Interviewer: The target is a Cupin 2 conserved barrel domain protein: MNTGRTVRGGDTAPRDGEHWADYPGWVRELPEADVRFPGARGHLVGGMHGQVVLWSFPDGGTVLSHAHGPQLGFVIAGQVDLETPDGVVSYHSGGCFSLARDEPHGAVIHPRSLVVEVFQEHDRHSARPSGNPRPGTGDA

The starting minibinder is: SEAERDLEALILLLRALIPLLEEAADLGLNDEQVKEILEMIAEAKKDIENGKNDKAILLKLADIAFRILLDIHDGGGKGPAAARRQANQ

Computed backbone of the complex, before any changes:
Amino acid sequence: MNTGRTVRGGDTAPRDGEHWADYPGWVRELPEADVRFPGARGHLVGGMHGQVVLWSFPDGGTVLSHAHGPQLGFVIAGQVDLETPDGVVSYHSGGCFSLARDEPHGAVIHPRSLVVEVFQEHDRHSARPSGNPRPGTGDA
Amino acid sequence: SEAERDLEALILLLRALIPLLEEAADLGLNDEQVKEILEMIAEAKKDIENGKNDKAILLKLADIAFRILLDIHDGGGKGPAAARRQANQ
């Protein structure tokens, strides 16, 4: 792995465009997770066997310690400081982590982070309802 | 154009995600499981190289990620503690 690029760390010039800062437009049109986490948007990809959430944290955030079913996390961009009973570990772009069923964890997520989470629970997050018209009359 | 920028952003997302799936599999799965996952990833890489850069590829990668998760936790893999990489700078 080439970590010797001084341009990335030393010159900190913004990259052209915004495709590194957020997901593409059609991803952002996927159903959103119905969460009250300020500054975060989660885009849902689900199936019979689990749920994938593509998270955007433009302003970062703090996730209080909690637990649930098993998950994977992948840091596409930015940084996640994952807190478990064993301490705090920082995951940067290119990092991954796995959490066991009922393993307590929280996180500090840095601004401009893109994180992909995979949950064994297929209904870990409910979809936000505002994008779906009520079909009640159409059933007749 | 907007469509061209969205396609480029999608390609970059797919190219970032594939190495992460490969690393998670290598860290968290046994040798036979890794081989199976890498074959599935190789098929996705071919689709991308052949110009299939759309939602179907993202769904395929999501399915691969589900398989990795299940094998780590329920399928005789190395367990969740093994599948961790900080990506140190």

Where do they meet?

Designer: Binder helices 1 and 3 cover a largely hydrophobic surface, including the target's helical Trp26 and strand residues Leu72, Phe74, Ile76 and Val118. Helix 4 lies along target Cys96 to Ala100. All structures and binding effects here are computed, not measured.

Interviewer: What does His73Phe do to the binder?

Designer: It is predicted to weaken binding greatly. His73, in helix 3, touches target Pro70 and hydrogen-bonds to Ser98. Phenylalanine cannot make that bond, but the variant has no reliable placement, so the cause is unclear.

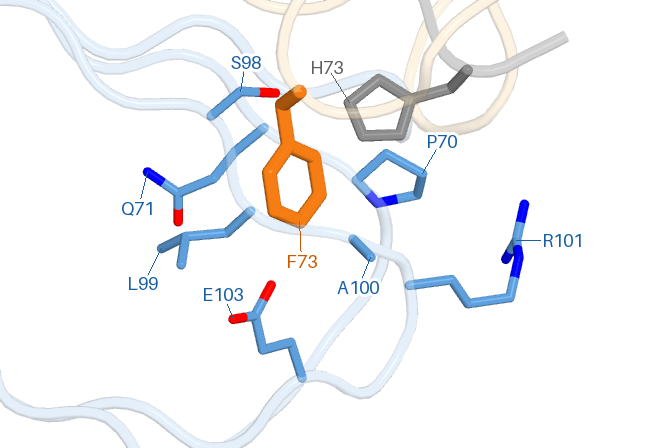
His73Phe is overlaid on the earlier pose, old side chain gray and new orange, with target residues including Pro70 and Ser98 in blue. Here and below, any dashes link polar atoms that lie close in one sampled model; the text follows the consensus of the predictions, so the two can differ.

Interviewer: And Ala24Gln, in helix 1?

Designer: Predicted affinity is much lower. Alanine rests against target Phe74, where a long polar side chain may fit poorly, though the new arrangement is too uncertain to tell.

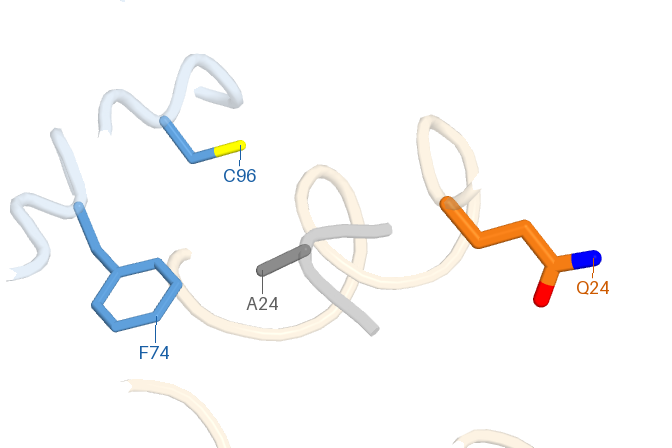
Ala24Gln is overlaid on the earlier pose beside target Phe74 and Cys96.

Interviewer: What about Leu70Tyr, in helix 3?

Designer: This variant is predicted to bind far more tightly and becomes the current lead. Both side chains only graze target Gln120, and binder His73 loses its hydrogen bond to target Ser98, so the contacts don't explain the gain.

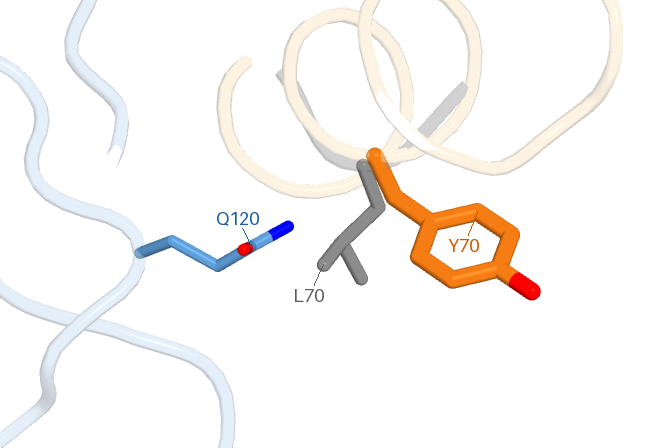
Leu70Tyr is shown with target Gln120.

Interviewer: How does Arg84Asp fare?

Designer: It is predicted to destabilize the complex severely. In helix 4, arginine touches target Phe97, hydrogen-bonds to Ser98's backbone and forms a salt bridge with Glu103. Aspartate, shorter and negative, keeps none of this. The binder shifts and loses nearby contacts, and a new salt bridge from its Glu23 to target Arg8 apparently cannot compensate.

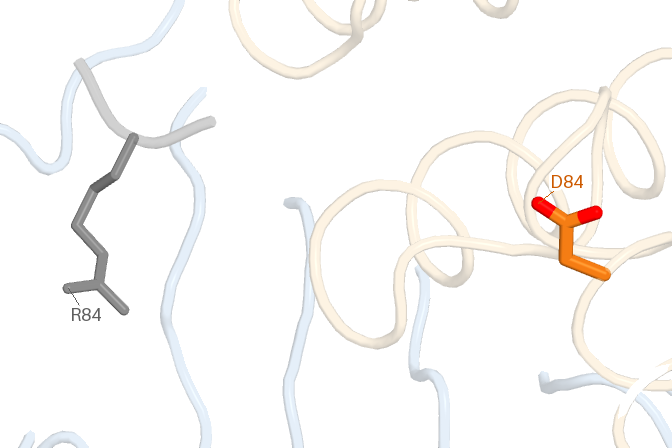
Arg84Asp is shown with the earlier binder overlaid on the new pose.

Interviewer: And Ala9Thr/Leu12Ile/Phe66Glu/Arg84Asn together?

Designer: The predicted effect is strongly negative. Glu66 puts a charge where a ring lay against target Val52 and Val118, and Asn84 loses arginine's contacts. Binder Thr9 and Ile12 replace Ala16 and Leu17 against target Ile76. Burying a charge and losing the salt bridge could both hurt, but neither is isolated.

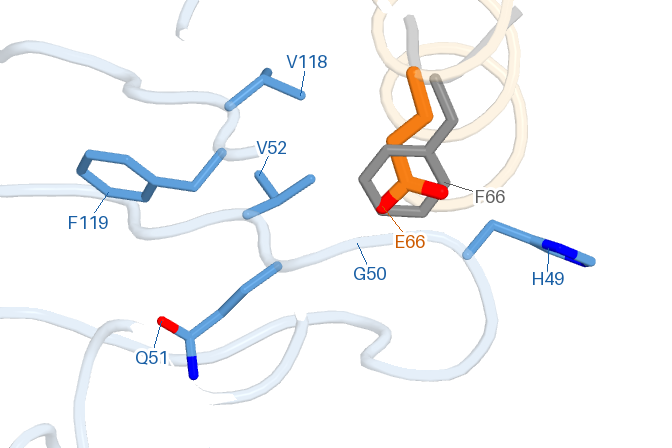
Phe66Glu is shown with target residues including Val52 and Val118.

Interviewer: What happens with Leu58Phe?

Designer: Predicted affinity is higher, and the edit joins Leu70Tyr in the current lead. This helix 3 position keeps its contact with target Trp26 and now reaches Leu54 too, suggesting that the larger ring fills hydrophobic space better.

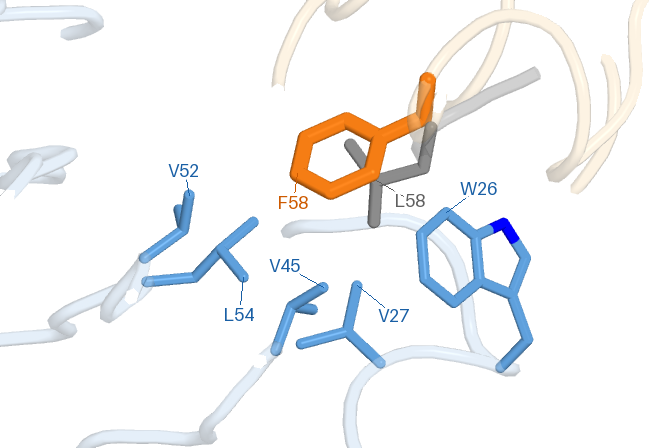
Leu58Phe is shown with target residues including Trp26, Val45 and Leu54.

Interviewer: What of Glu8Tyr/Lys55Glu/Phe66Leu/Leu69Thr?

Designer: That combination is predicted to bind much more weakly. Tyr8 gains target His19, but Leu66 loses target His49, and Thr69 loses target Pro70, Phe119 and Gln120. Glu55 reverses the charge beside target Trp26. Thinner packing along helix 3 may contribute, though no single edit can be blamed.

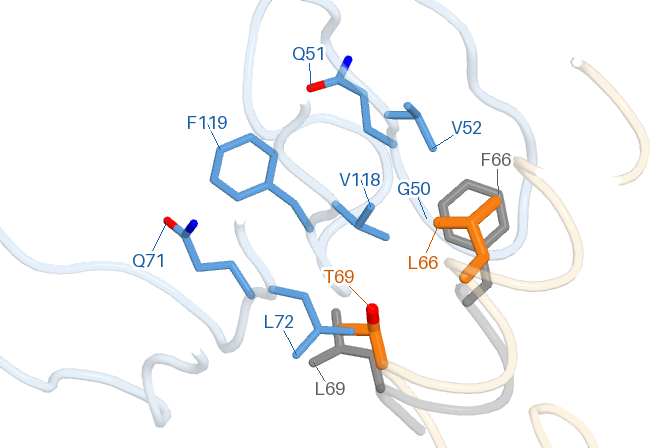
Phe66Leu/Leu69Thr is shown with target residues including Val52, Leu72 and Val118.

Interviewer: And Lys55Tyr?

Designer: It is predicted to weaken binding. Tyrosine keeps this helix 3 position against target Trp26 and adds Leu30, so the contacts don't account for the decline. Perhaps lysine's positive charge or flexibility suits the tryptophan ring.

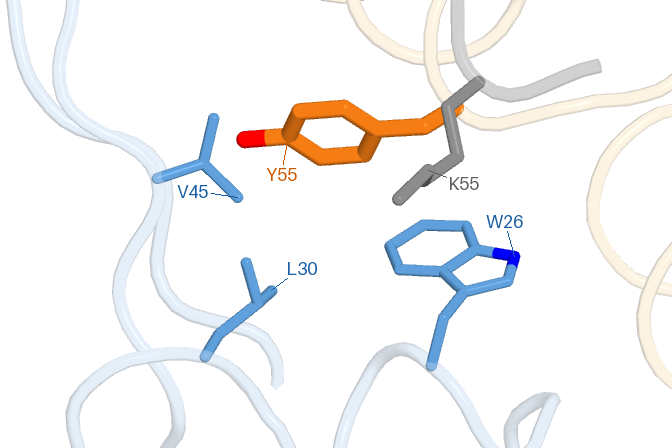
Lys55Tyr appears with target Trp26, Leu30 and Val45.

Interviewer: What does Asp74Asn do?

Designer: Predicted affinity is far lower. Aspartate, in helix 3, hydrogen-bonds to target Gln120, whereas asparagine hardly reaches it. Binder Asp6 and Arg84 also lose hydrogen bonds to the target's backbone. The charged acceptor may help hold the whole binder in place.

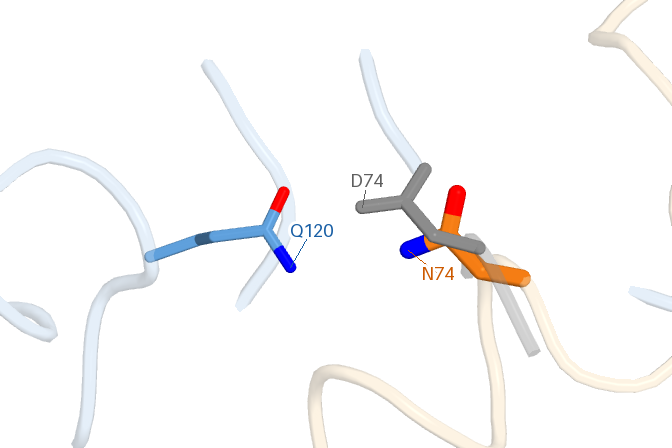
Asp74Asn appears with target Gln120.

Interviewer: How about Leu10Ser/Leu12Arg/Asp54Pro/His73Phe?

Designer: Together they are predicted to stabilize the complex, and all four enter the current lead. Ser10 trades leucine's packing against target Trp26 for a hydrogen bond, while binder Leu13 gains contact with that ring. Phe73 keeps target Pro70 and adds Leu99 and Ala100. Arg12 gives up target Trp20 and, like Pro54, only brushes the target. His73Phe alone was strongly unfavorable in the starting design, so either its context matters or its companions outweigh it.

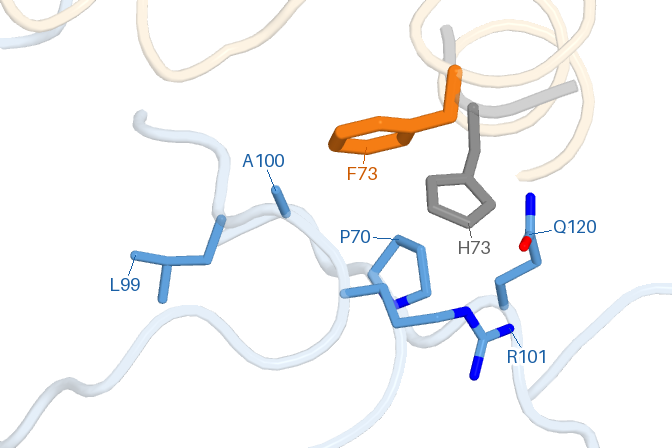
His73Phe is shown with target residues including Pro70, Leu99 and Ala100.

Interviewer: And Ser10Arg/Leu21Gln/Phe66Val/Lys78Glu?

Designer: These are predicted to destabilize the complex greatly. In the current lead, Ser10 bonds to target Trp26, Leu21 touches target Phe74, and Phe66 covers target Val52 and Val118, while the loop residue Lys78 has no lasting partner. Disturbing three contact sites is a plausible cause, but the variant cannot be placed reliably.

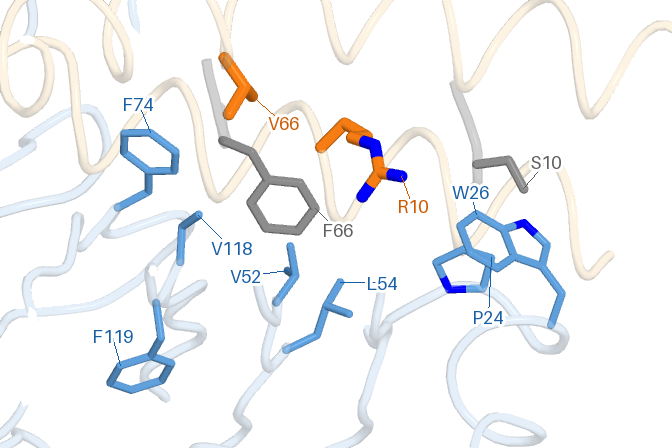
Ser10Arg/Phe66Val is overlaid on the earlier pose with target residues including Trp26, Val52 and Val118.

Interviewer: What about Pro80Thr/Ala83Phe/Arg85Tyr/Ala87Tyr, all in helix 4?

Designer: Predicted affinity is about the same, so the current lead stays. Thr80 adds target Leu99, and Phe83 settles against target Cys96, Phe97 and Ser98, while the tyrosines make little or no contact. A broader interface need not mean tighter predicted binding.

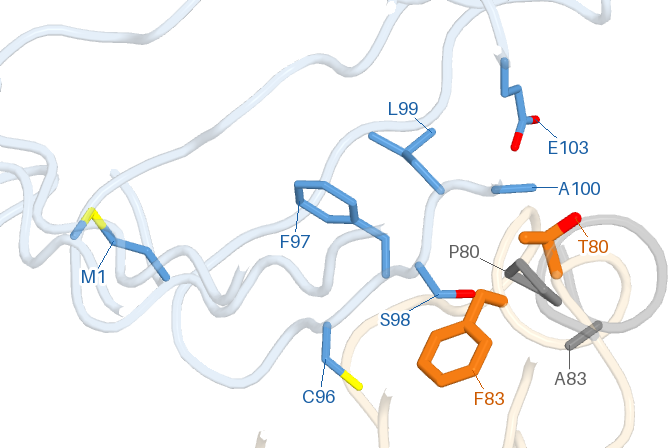
Pro80Thr/Ala83Phe is shown with target residues including Cys96, Phe97, Ser98 and Leu99.

Interviewer: And Leu69Ser?

Designer: The predicted effect is roughly neutral, and leucine stays. It spans target Pro70 to Leu72 and Val118 to Gln120. Serine keeps Leu72 and hydrogen-bonds to Gln120, while binder Phe73 also reaches target Leu72. Those gains may offset the lost packing.

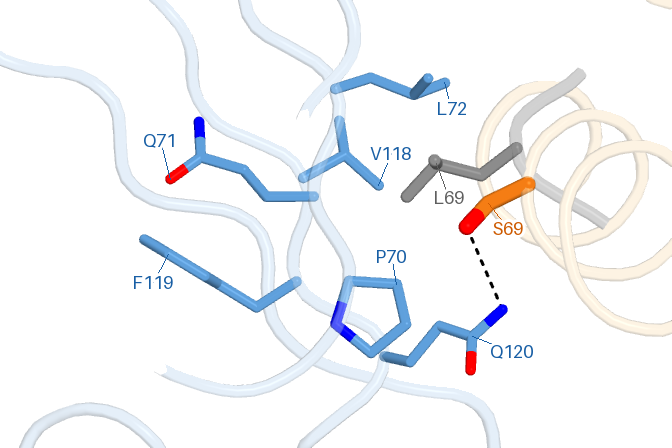
Leu69Ser appears with target residues including Leu72, Val118 and Gln120.

Interviewer: How does Arg12Tyr compare?

Designer: It is predicted to bind about equally well and is not kept. Arginine skims target Ala21 and Asp22, and tyrosine skims others, including Ile76 and Ser93. This helix 1 position seems peripheral.

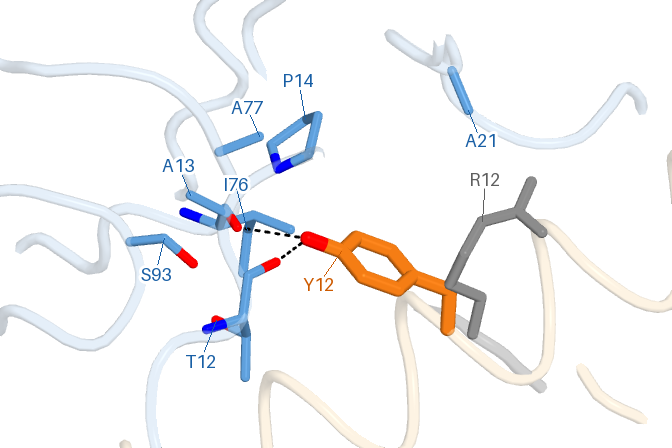
Arg12Tyr is shown with target residues including Ala21, Ile76 and Ser93.

Interviewer: And Gln86Arg?

Designer: Predicted binding is essentially unchanged, so glutamine remains. At this stage, neither side chain makes lasting contact with the target from helix 4.

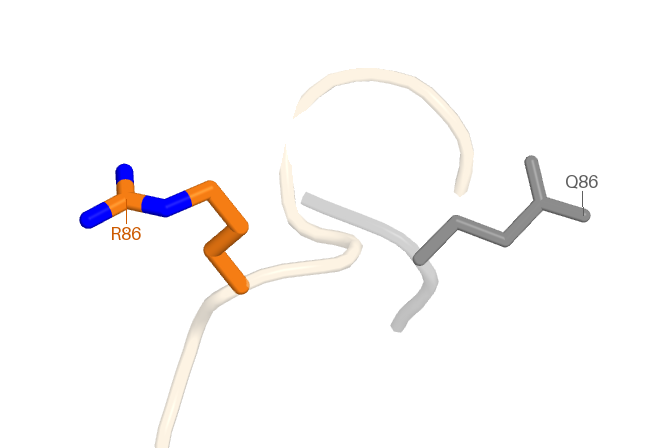
Gln86Arg is shown with the earlier binder overlaid on the new pose.

Interviewer: What about Arg12Leu/Glu22Gln/Glu23Met/Ala24Val?

Designer: The predicted effect is about neutral, and the current lead stands. Leu12 touches target Trp20, position 22 stays out of contact, and Met23 meets target Cys96 as glutamate did. Val24 keeps target Phe74 and adds Leu72 and Cys96, so a modestly larger nonpolar residue seems tolerable there, at least in this combination.

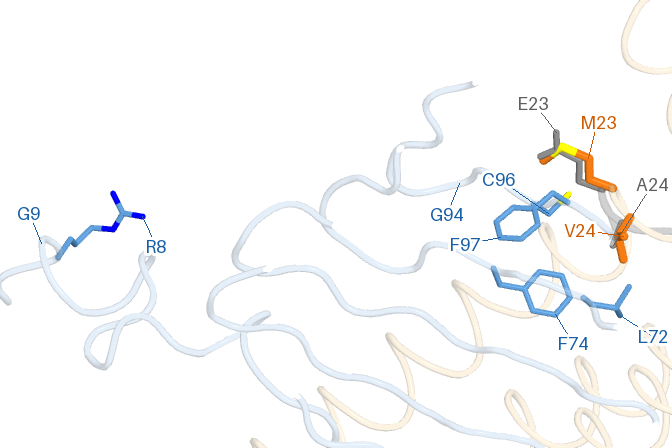
Glu23Met/Ala24Val appears with target residues including Leu72, Phe74 and Cys96.

Interviewer: Which variant ranks highest overall?

Designer: The one carrying Leu10Ser/Leu12Arg/Asp54Pro/Leu58Phe/Leu70Tyr/His73Phe. It is predicted to bind far more tightly than the start, with a confidently modelled interface.

Its sequence is: SEAERDLEASIRLLRALIPLLEEAADLGLNDEQVKEILEMIAEAKKDIENGKNPKAIFLKLADIAFRILYDIFDGGGKGPAAARRQANQ

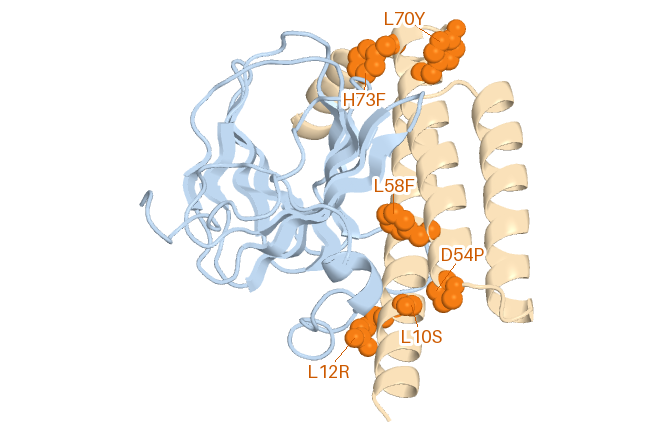
The whole complex shows the target in pale blue and the binder in pale orange, with side chains that differ from the start as orange spheres.

Interviewer: So what does this target want from a binder?

Designer: The predictions favor a hydrophobic core with a few polar anchors. On helix 1, nonpolar residues at 16, 17, 20, 21 and 24 cover target Phe74 and Ile76, while Ser10 and Leu13 meet target Trp26. On helix 3, they favor phenylalanine at 58, against target Trp26 and Leu54, and tyrosine at 70, for unclear reasons. Phe66 looks worth keeping against target Val52 and Val118, though it only changed alongside other edits. Position 69 accepts leucine or serine, and Phe73 is supported only in combination.

The favored anchors are Asp74, bonding to target Gln120, and Arg84, pairing with target Glu103. The predictions argue against neutralizing Asp74, reversing the charge at 84, placing glutamine at 24 or swapping Lys55 for tyrosine, and they show little to gain from extra aromatic bulk at position 12 or along helix 4.